The starting design is an antibody Fv set against a helix-turn-helix DNA binding domain protein from Caudoviricetes.

Target sequence: MATAQHDLIEAKLPSGVTLRAFVAQRRRRGAGWRSIANELNDATGVYTSHTTLRRWFGSSEPKAVTDMNRAVSA

Starting design: VH: QVKLVESGGGVVQPGRSLRLSCEASGFTLSADLMHWVRQAPGKGLEWVAVILGKKDKKYYADSVKGRFTISRDNSKNTVFMQMDSLRAEDTAVYYCHRLYFGGGYYADYWGQGTLVTVSS VL: DIQMTQSPSTLSASVGDRVTITCRASQFIRNSVAWYQQKPGKAPKLLIYKASNLDSGVPSRFSGSGSETHFTLTISSLQPDDVATYYCQEINSVSWTFGQGTKVEIK

The predicted pose of the binder on its target:
Amino acid sequence: MATAQHDLIEAKLPSGVTLRAFVAQRRRRGAGWRSIANELNDATGVYTSHTTLRRWFGSSEPKAVTDMNRAVSA
Amino acid sequence: QVKLVESGGGVVQPGRSLRLSCEASGFTLSADLMHWVRQAPGKGLEWVAVILGKKDKKYYADSVKGRFTISRDNSKNTVFMQMDSLRAEDTAVYYCHRLYFGGGYYADYWGQGTLVTVSS
Amino acid sequence: DIQMTQSPSTLSASVGDRVTITCRASQFIRNSVAWYQQKPGKAPKLLIYKASNLDSGVPSRFSGSGSETHFTLTISSLQPDDVATYYCQEINSVSWTFGQGTKVEIK
């Protein structure tokens, strides 16, 4: 069940764009959660923290996306 | 040209019902959010309800939950608010309000308002 | 819900004075704030969006600033046409909470 904040952000995205798709596309390209939060704020006028976005979508990412985006040890 | 026109206000006794309409022109209502905002005489602005985009998700202020119902008829490009079990504190001018964000700018639209007076 | 605490409730100033109105949000909303002007008998009119962006057709003496939780609306030189009530609004939640309003008057 999506929260009110989730519903608001999704309602302000362009027609045919879901919040999940918006986030997934950028995560596949290596964008960090903070960067995505800022892009959503710019696109929708609504701020949601990077921690919240990670909580909503982080556990459902394919392993390949997660491995690509992890910090690599020096 | 974007235009919002409210109607359906009037004088009613407590416990009665009214139905407000907000007819939109100049944009496709089904793709956008619409809010109801009210203002009691001599008081500030109070958000009342919203209907979100295509999915018709609805949210209400606590003061009206269970009594007011927002809805949309896209064939008429119109948003409604059914107001049941009206109370004296519901007396206000009711505005429909759209704040569109797209293309890097906001577009602000208000109707002229419709007066609802609830008195015995 | 996000609460918006607006101050002052009433402000009297002379023509030409610099006027500042403040709003404080109960939680972090980055720049998701709008400011409105309302004259008696009329619907509100947008002045500022995203905390600092001036809406089209609004005189340049109006400006907005702030981020996170503290926001201001400034009129650099008050004019008679600016006599109105001003509202801040958070646009970060579904509830779109308004501040209590500030009535600006000329002395």

Nothing here was measured at the bench: every structure, contact and outcome is a computed prediction. Binder residues carry H: or L: for the heavy or light chain, and target residues have no prefix. Numbering runs sequentially along each chain, without a standard antibody scheme.

The Fv spans two stretches of the target. On a helix near the N terminus, H:L33 rests against A11 and K12, H:L52 covers D7, L8 and A11, and L:V94 meets A4 and L8. H:K57 forms a salt bridge with D7, while H:Y59 lies over A4 and hydrogen-bonds to D7.

The other stretch is a helix end and the loop that follows it. H:F101 lies across D42, A43 and T44, L:R30 hydrogen-bonds to N38 and N41, and L:S32 bonds to the G45 backbone. L:F28, L:R30 and L:N92 gather around Y47, with L:N92 also reaching Q5. Each variant is compared with the baseline, the best design up to that point.

H:L52→R + L:N92→S scores far below the baseline. The model cannot place this variant reliably, so only the old contacts offer clues. In CDR-H2, a long cation replaces a leucine that covered the nonpolar L8 and A11. In CDR-L3, serine may be too short to copy the asparagine, which nestled against V46 and Y47 and bonded to the Y47 backbone. Either swap could be responsible.

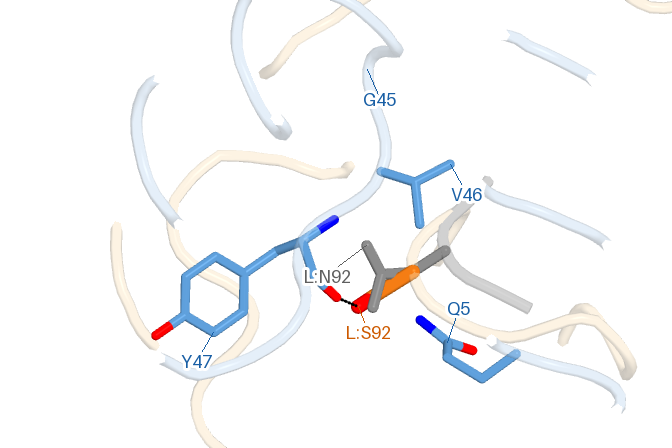
L:N92→S near Q5, V46 and Y47, with the old side chain in gray, the new one in orange and target residues in blue. Dashes in these pictures mark polar contacts in a single prediction; some don't hold up in repeat predictions, and the text doesn't count them.

H:Y59→D + H:F101→R also ranks far worse, and its pose is uncertain. Both swaps trade an aromatic ring for a charge. Aspartate at H:59 would face the acidic D7, to which the tyrosine hydrogen-bonded, so repulsion is plausible. Arginine in CDR-H3 might complement D42, but would probably cover A43 and T44 less well than phenylalanine.

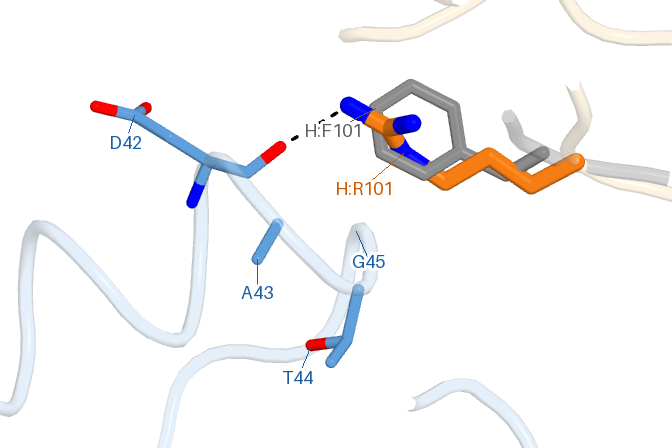
H:F101→R beside target residues D42 to G45.

With H:K57→H + H:Y59→R + L:N31→L, the design scores below the baseline. Histidine gives up the salt bridge but settles against A4 and D7, hydrogen-bonding to the latter. Arginine only grazes A4 and loses the tyrosine's bond to D7, so an opposite charge nearby does not guarantee a salt bridge. In CDR-L1, the new leucine bonds to N41 through its backbone. H:L33 also loses A11, and H:F101 loses D42.

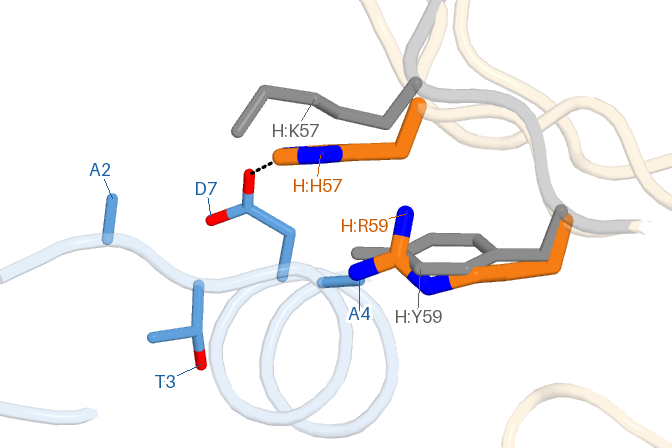
H:K57→H + H:Y59→R near T3, A4 and D7, with the old binder laid onto the new pose.

L:F28→V + L:N92→Y ranks far worse. No dependable pose emerges. Both positions border Y47: valine offers it less surface than phenylalanine did, and tyrosine needs much more room than asparagine. Crowding beside the target loop is one possible cause, though the swaps cannot be separated here.

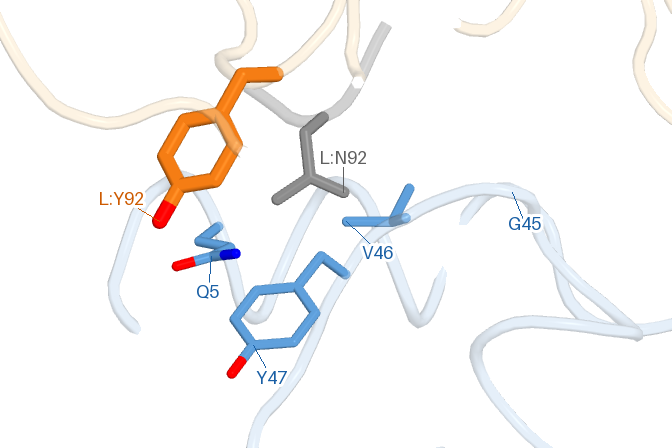
L:N92→Y with Q5, G45, V46 and Y47.

H:K57→Y + L:R30→L scores level with the baseline. Tyrosine leans on D7 in place of the salt bridge. Leucine stays against Y47 but cannot make the arginine's hydrogen bonds to N38 and N41. Since those polar links go at no net cost, they seem dispensable, unless one swap is compensating for the other.

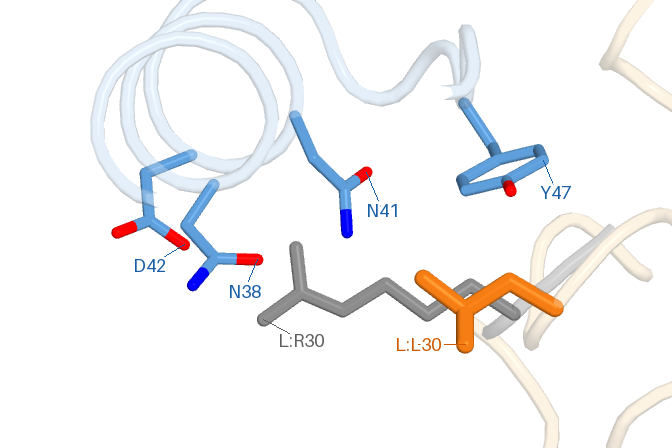
L:R30→L among N38, N41, D42 and Y47.

L:F28→E + L:N92→R ranks worse. Glutamate makes no lasting contact where phenylalanine lay against Y47. Arginine still touches that ring and keeps the main-chain bond to Q5, but loses V46 and the bond to the Y47 backbone. L:S32 lets go of G45 as well, suggesting a looser fit along the loop.

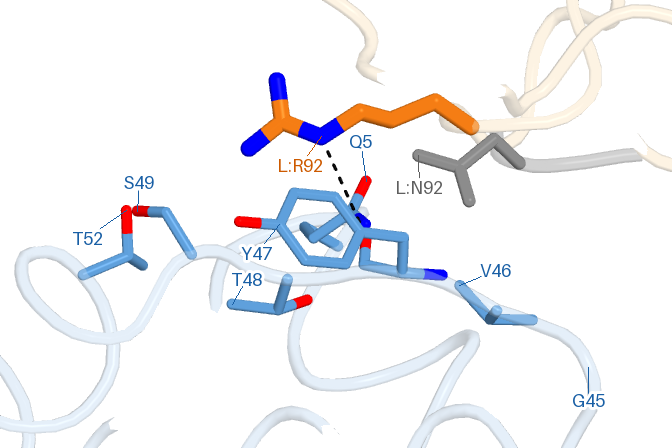
L:N92→R beside Q5 and the stretch from G45 to S49.

H:L33→V + L:N92→E falls far below the baseline. The model finds no trustworthy placement. Valine shortens the CDR-H1 side chain that reached A11 and K12, while glutamate adds length and negative charge where a neutral amide met the Y47 backbone. Both stretches of the site may suffer together.

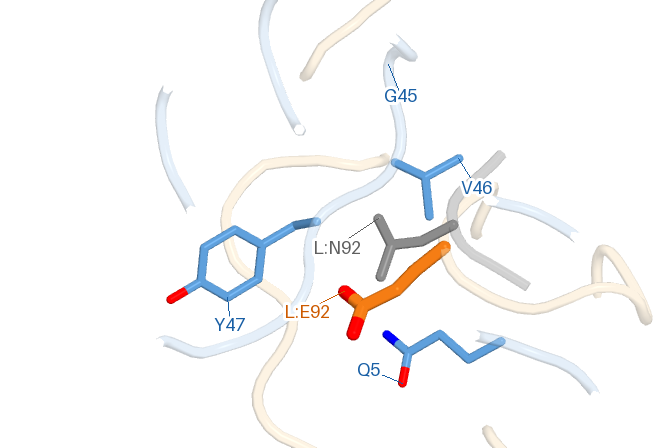
L:N92→E next to Q5, V46 and Y47.

For H:Y59→N + L:R30→Q, the ranking is worse. Asparagine hardly reaches A4 and no longer engages D7. Glutamine preserves a bond to N41 and contact with Y47, though it loses N38. Because leucine at L:30 was tolerated in an earlier variant, the missing tyrosine is the likelier cause.

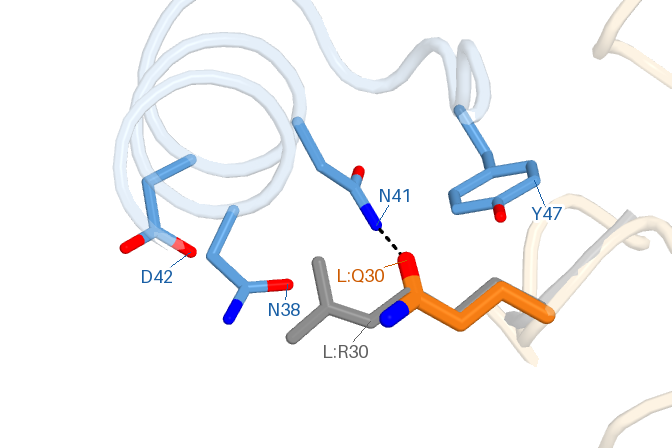
L:R30→Q facing N38, N41 and Y47.

L:R30→K + L:S93→T scores above the baseline, and both swaps are carried forward. Lysine keeps the bond to N38 and the contact with Y47 while releasing N41. Threonine, like serine before it, only brushes Q5 and L8. Elsewhere H:K54 comes to rest against A11 and L:N92 slips off V46. These small changes do not clearly explain the gain.

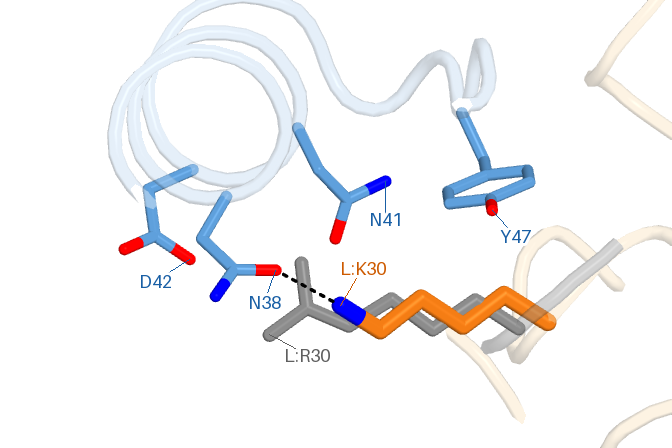
L:R30→K with N38, N41, D42 and Y47.

H:L33→F + L:N31→K ranks worse than the new baseline. Phenylalanine touches K12 but no longer A11, and lysine loses the asparagine's faint contact with N41. H:K54 also comes away from A11 and from the backbone of E10 and L13. The larger ring may nudge the target helix away from CDR-H2.

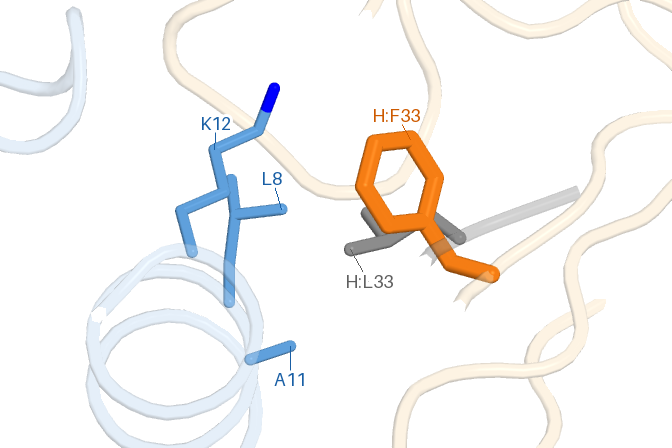
H:L33→F by L8, A11 and K12.

The variant H:K57→H + L:S32→N ranks better and becomes the baseline. Histidine sits against D7 without a salt bridge. Asparagine retains the serine's bond to the G45 backbone and adds one to N41, while L:K30 regains contact with N41. The longer amide thus links the helix end to the loop, a plausible source of the gain, although neither swap is tested alone.

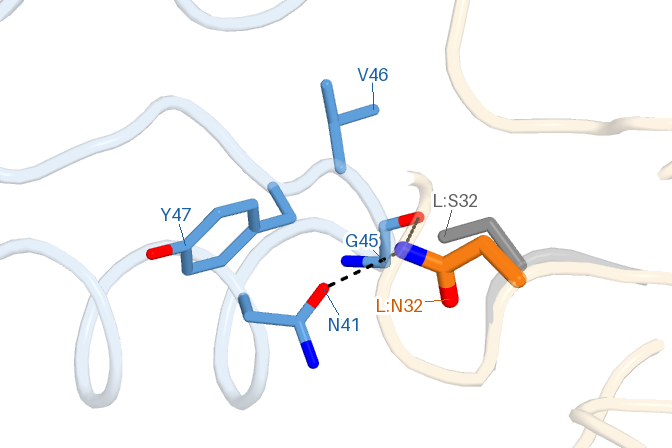
L:S32→N near N41, G45, V46 and Y47.

H:Y100→R + L:I91→Y + L:W96→A scores above the baseline, and all three are kept. The old CDR-H3 tyrosine had no consistent contact; arginine lies along K12 and hydrogen-bonds to the backbone of K12 and L13. Carbonyls exposed at the end of a helix are good partners for a cation, which may explain why it fits beside a lysine.

In CDR-L3, tyrosine covers G45, which isoleucine only skimmed; glycine has no side chain to keep a ring away. Neither residue at L:96 engages the target steadily, so any effect there is probably indirect. CDR-H3 changes its hold as H:F101 stops lying across A43 to G45 and H:G103 pairs its backbone with those of D42 and A43. L:N31 gains a bond to N41. The credit belongs to the set.

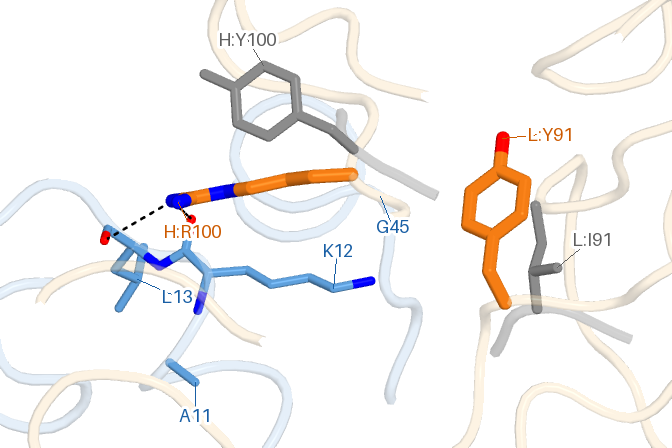
L:I91→Y + H:Y100→R with A11, K12, L13 and G45.

H:R100→Q + L:N92→M ranks far worse. The shorter, neutral glutamine loses the arginine's hold on K12 and L13. Methionine keeps the main-chain bond to Q5 and touches Y47, but has no amide to bond to the Y47 backbone. L:N32 takes over that bond, yet the variant still falls, and H:G103 loses its link to A43.

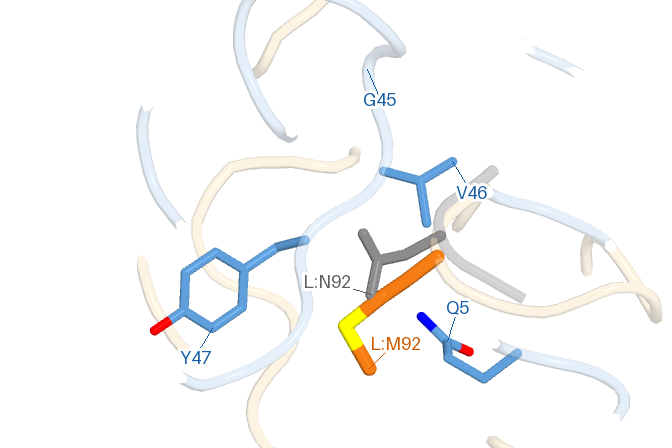
L:N92→M alongside Q5, V46 and Y47.

L:F28→Q + L:N92→R comes in below the baseline. Glutamine makes only glancing contact with Y47. Arginine this time bonds to both Q5 and the Y47 backbone, but lacks the asparagine's snug fit against V46 and Y47. L:K30 loses N38 and N41. Reproducing the hydrogen bonds at L:92 is apparently not enough when close contact around Y47 is lost.

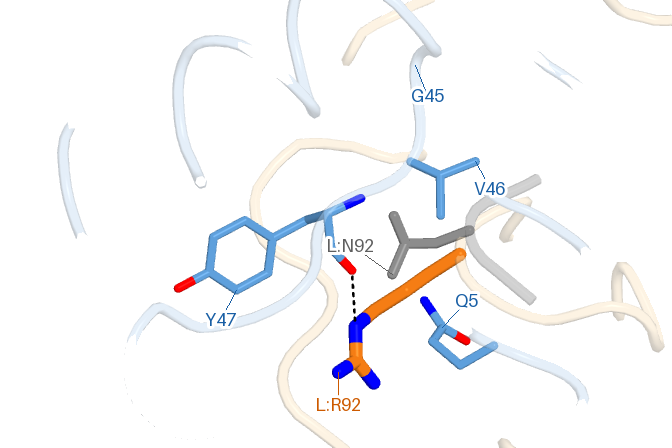
L:N92→R near Q5, G45, V46 and Y47.

H:L33→K + L:F28→R ranks worse as well. The new lysine touches L8 but puts its positive charge close to K12, where leucine made neutral contact. H:R100 loses its hold on K12, which would fit too many cations crowding one spot. At L:28, arginine fails to stay against Y47.

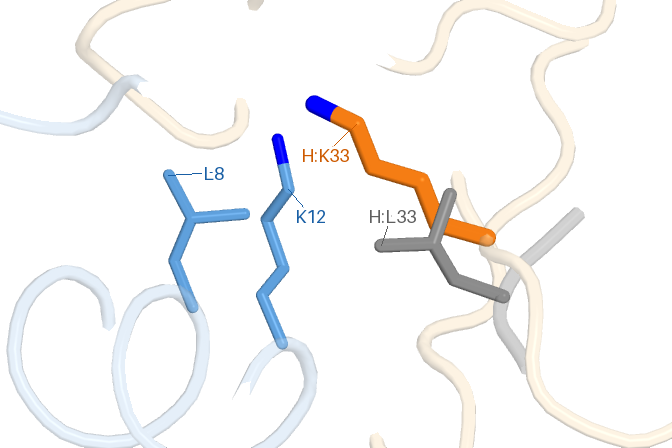
H:L33→K next to L8 and K12.

H:K55→R + H:Y59→L scores below the baseline. In CDR-H2, the lysine's salt bridge to E10 gives way to an arginine bridge to D7. Leucine still covers A4 but has no hydroxyl to offer D7. H:H57 moves against T3 and A4, while H:L52 and H:K54 both leave A11, suggesting that this loop slides toward the start of the helix.

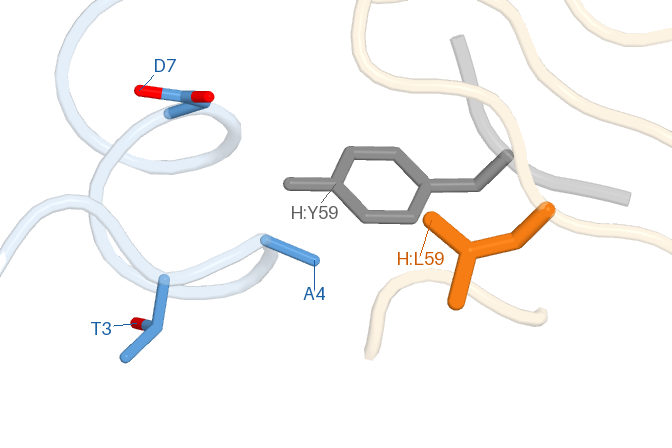
H:Y59→L with T3, A4 and D7.

With H:F101→Y + L:Y91→G, the design ranks far worse. The pose shifts. Glycine removes the ring that covered G45, and the tyrosine at H:101 loses the phenylalanine's main-chain bond to G45, instead touching K12 and T44 and bonding to the A43 backbone. H:G104 and H:Y105 find new contacts, but H:L33 loses K12, H:L52 loses A11 and H:K54 loses E10. The original rings may help keep both stretches in register.

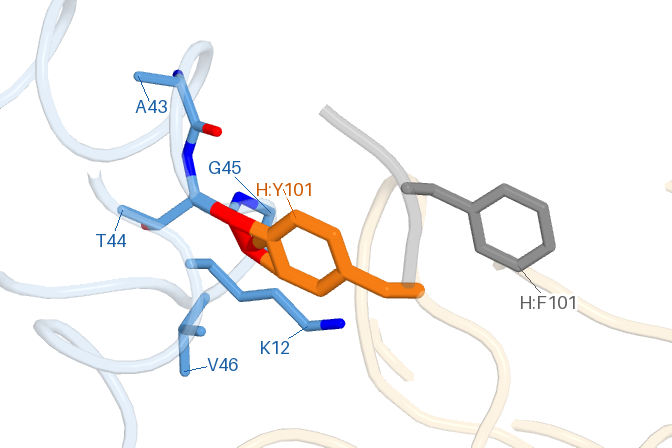
H:F101→Y among K12, A43, T44 and G45.

H:K55→H + L:F28→V + L:K30→V ranks about the same, so the baseline stands. Histidine drops the salt bridge and scarcely meets E10. Both valines stay against Y47, though L:30 loses N38 and N41. Modest nonpolar cover seems sufficient here, which points to L:N92→Y as the likelier problem when it accompanied L:F28→V earlier.

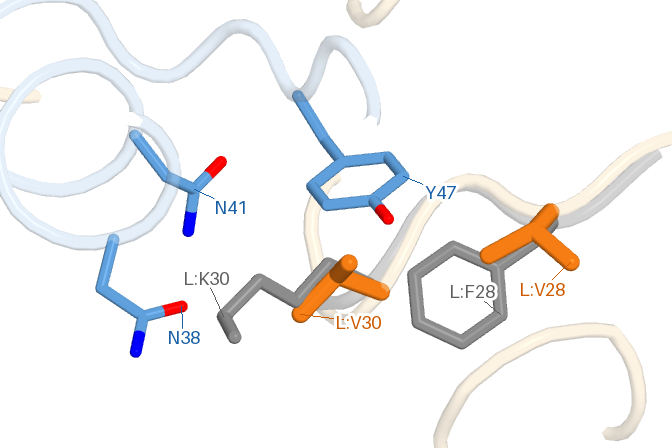
L:K30→V + L:F28→V around N38, N41 and Y47.

The best design overall carries H:K57→H + H:Y100→R + L:R30→K + L:S32→N + L:I91→Y + L:S93→T + L:W96→A. It ranks far better than the start, and its interface is predicted with confidence.

Final design: VH: QVKLVESGGGVVQPGRSLRLSCEASGFTLSADLMHWVRQAPGKGLEWVAVILGKKDHKYYADSVKGRFTISRDNSKNTVFMQMDSLRAEDTAVYYCHRLRFGGGYYADYWGQGTLVTVSS VL: DIQMTQSPSTLSASVGDRVTITCRASQFIKNNVAWYQQKPGKAPKLLIYKASNLDSGVPSRFSGSGSETHFTLTISSLQPDDVATYYCQEYNTVSATFGQGTKVEIK

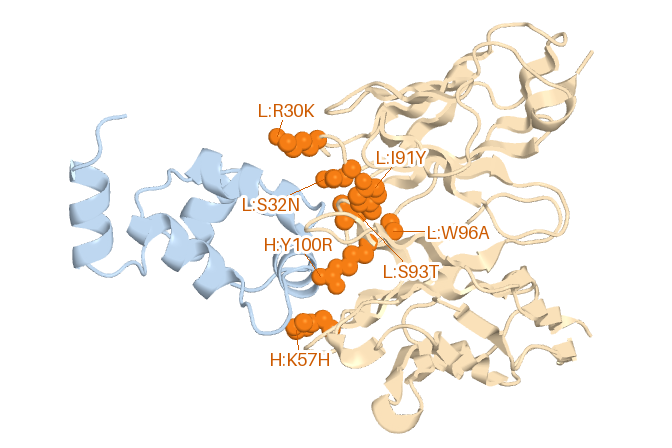
The whole final complex, with the target in pale blue, the binder in pale orange and side chains that differ from the start as orange spheres.

The predictions favor a binder that holds both stretches at once, largely through close fit and bonds to exposed target backbone. Since swaps always came in groups, the preferences at individual positions are inferences. Along the first helix, they favor leucines at H:33 and H:52, valine at L:94, and a tyrosine at H:59 that both covers A4 and bonds to D7. Where that helix ends, the long cations H:K54 and H:R100 supply backbone hydrogen bonds. Salt bridges from H:55 and H:57 appear optional.

From N41 to Y47, the favored arrangement has asparagines at L:32 and L:92, a tyrosine at L:91 over G45, and H:F101 and H:G103 pairing backbone to backbone with the target. Y47 is best flanked by a nonpolar residue at L:28, while L:30 accepts lysine or an aliphatic side chain.

Every variant that replaces L:N92, H:Y59, H:L33 or H:F101 ranks worse, so these are the first residues to preserve. The predictions also argue against a polar or charged side chain at L:28, a positive charge at H:33 beside K12, and giving up H:R100 or the ring at L:91.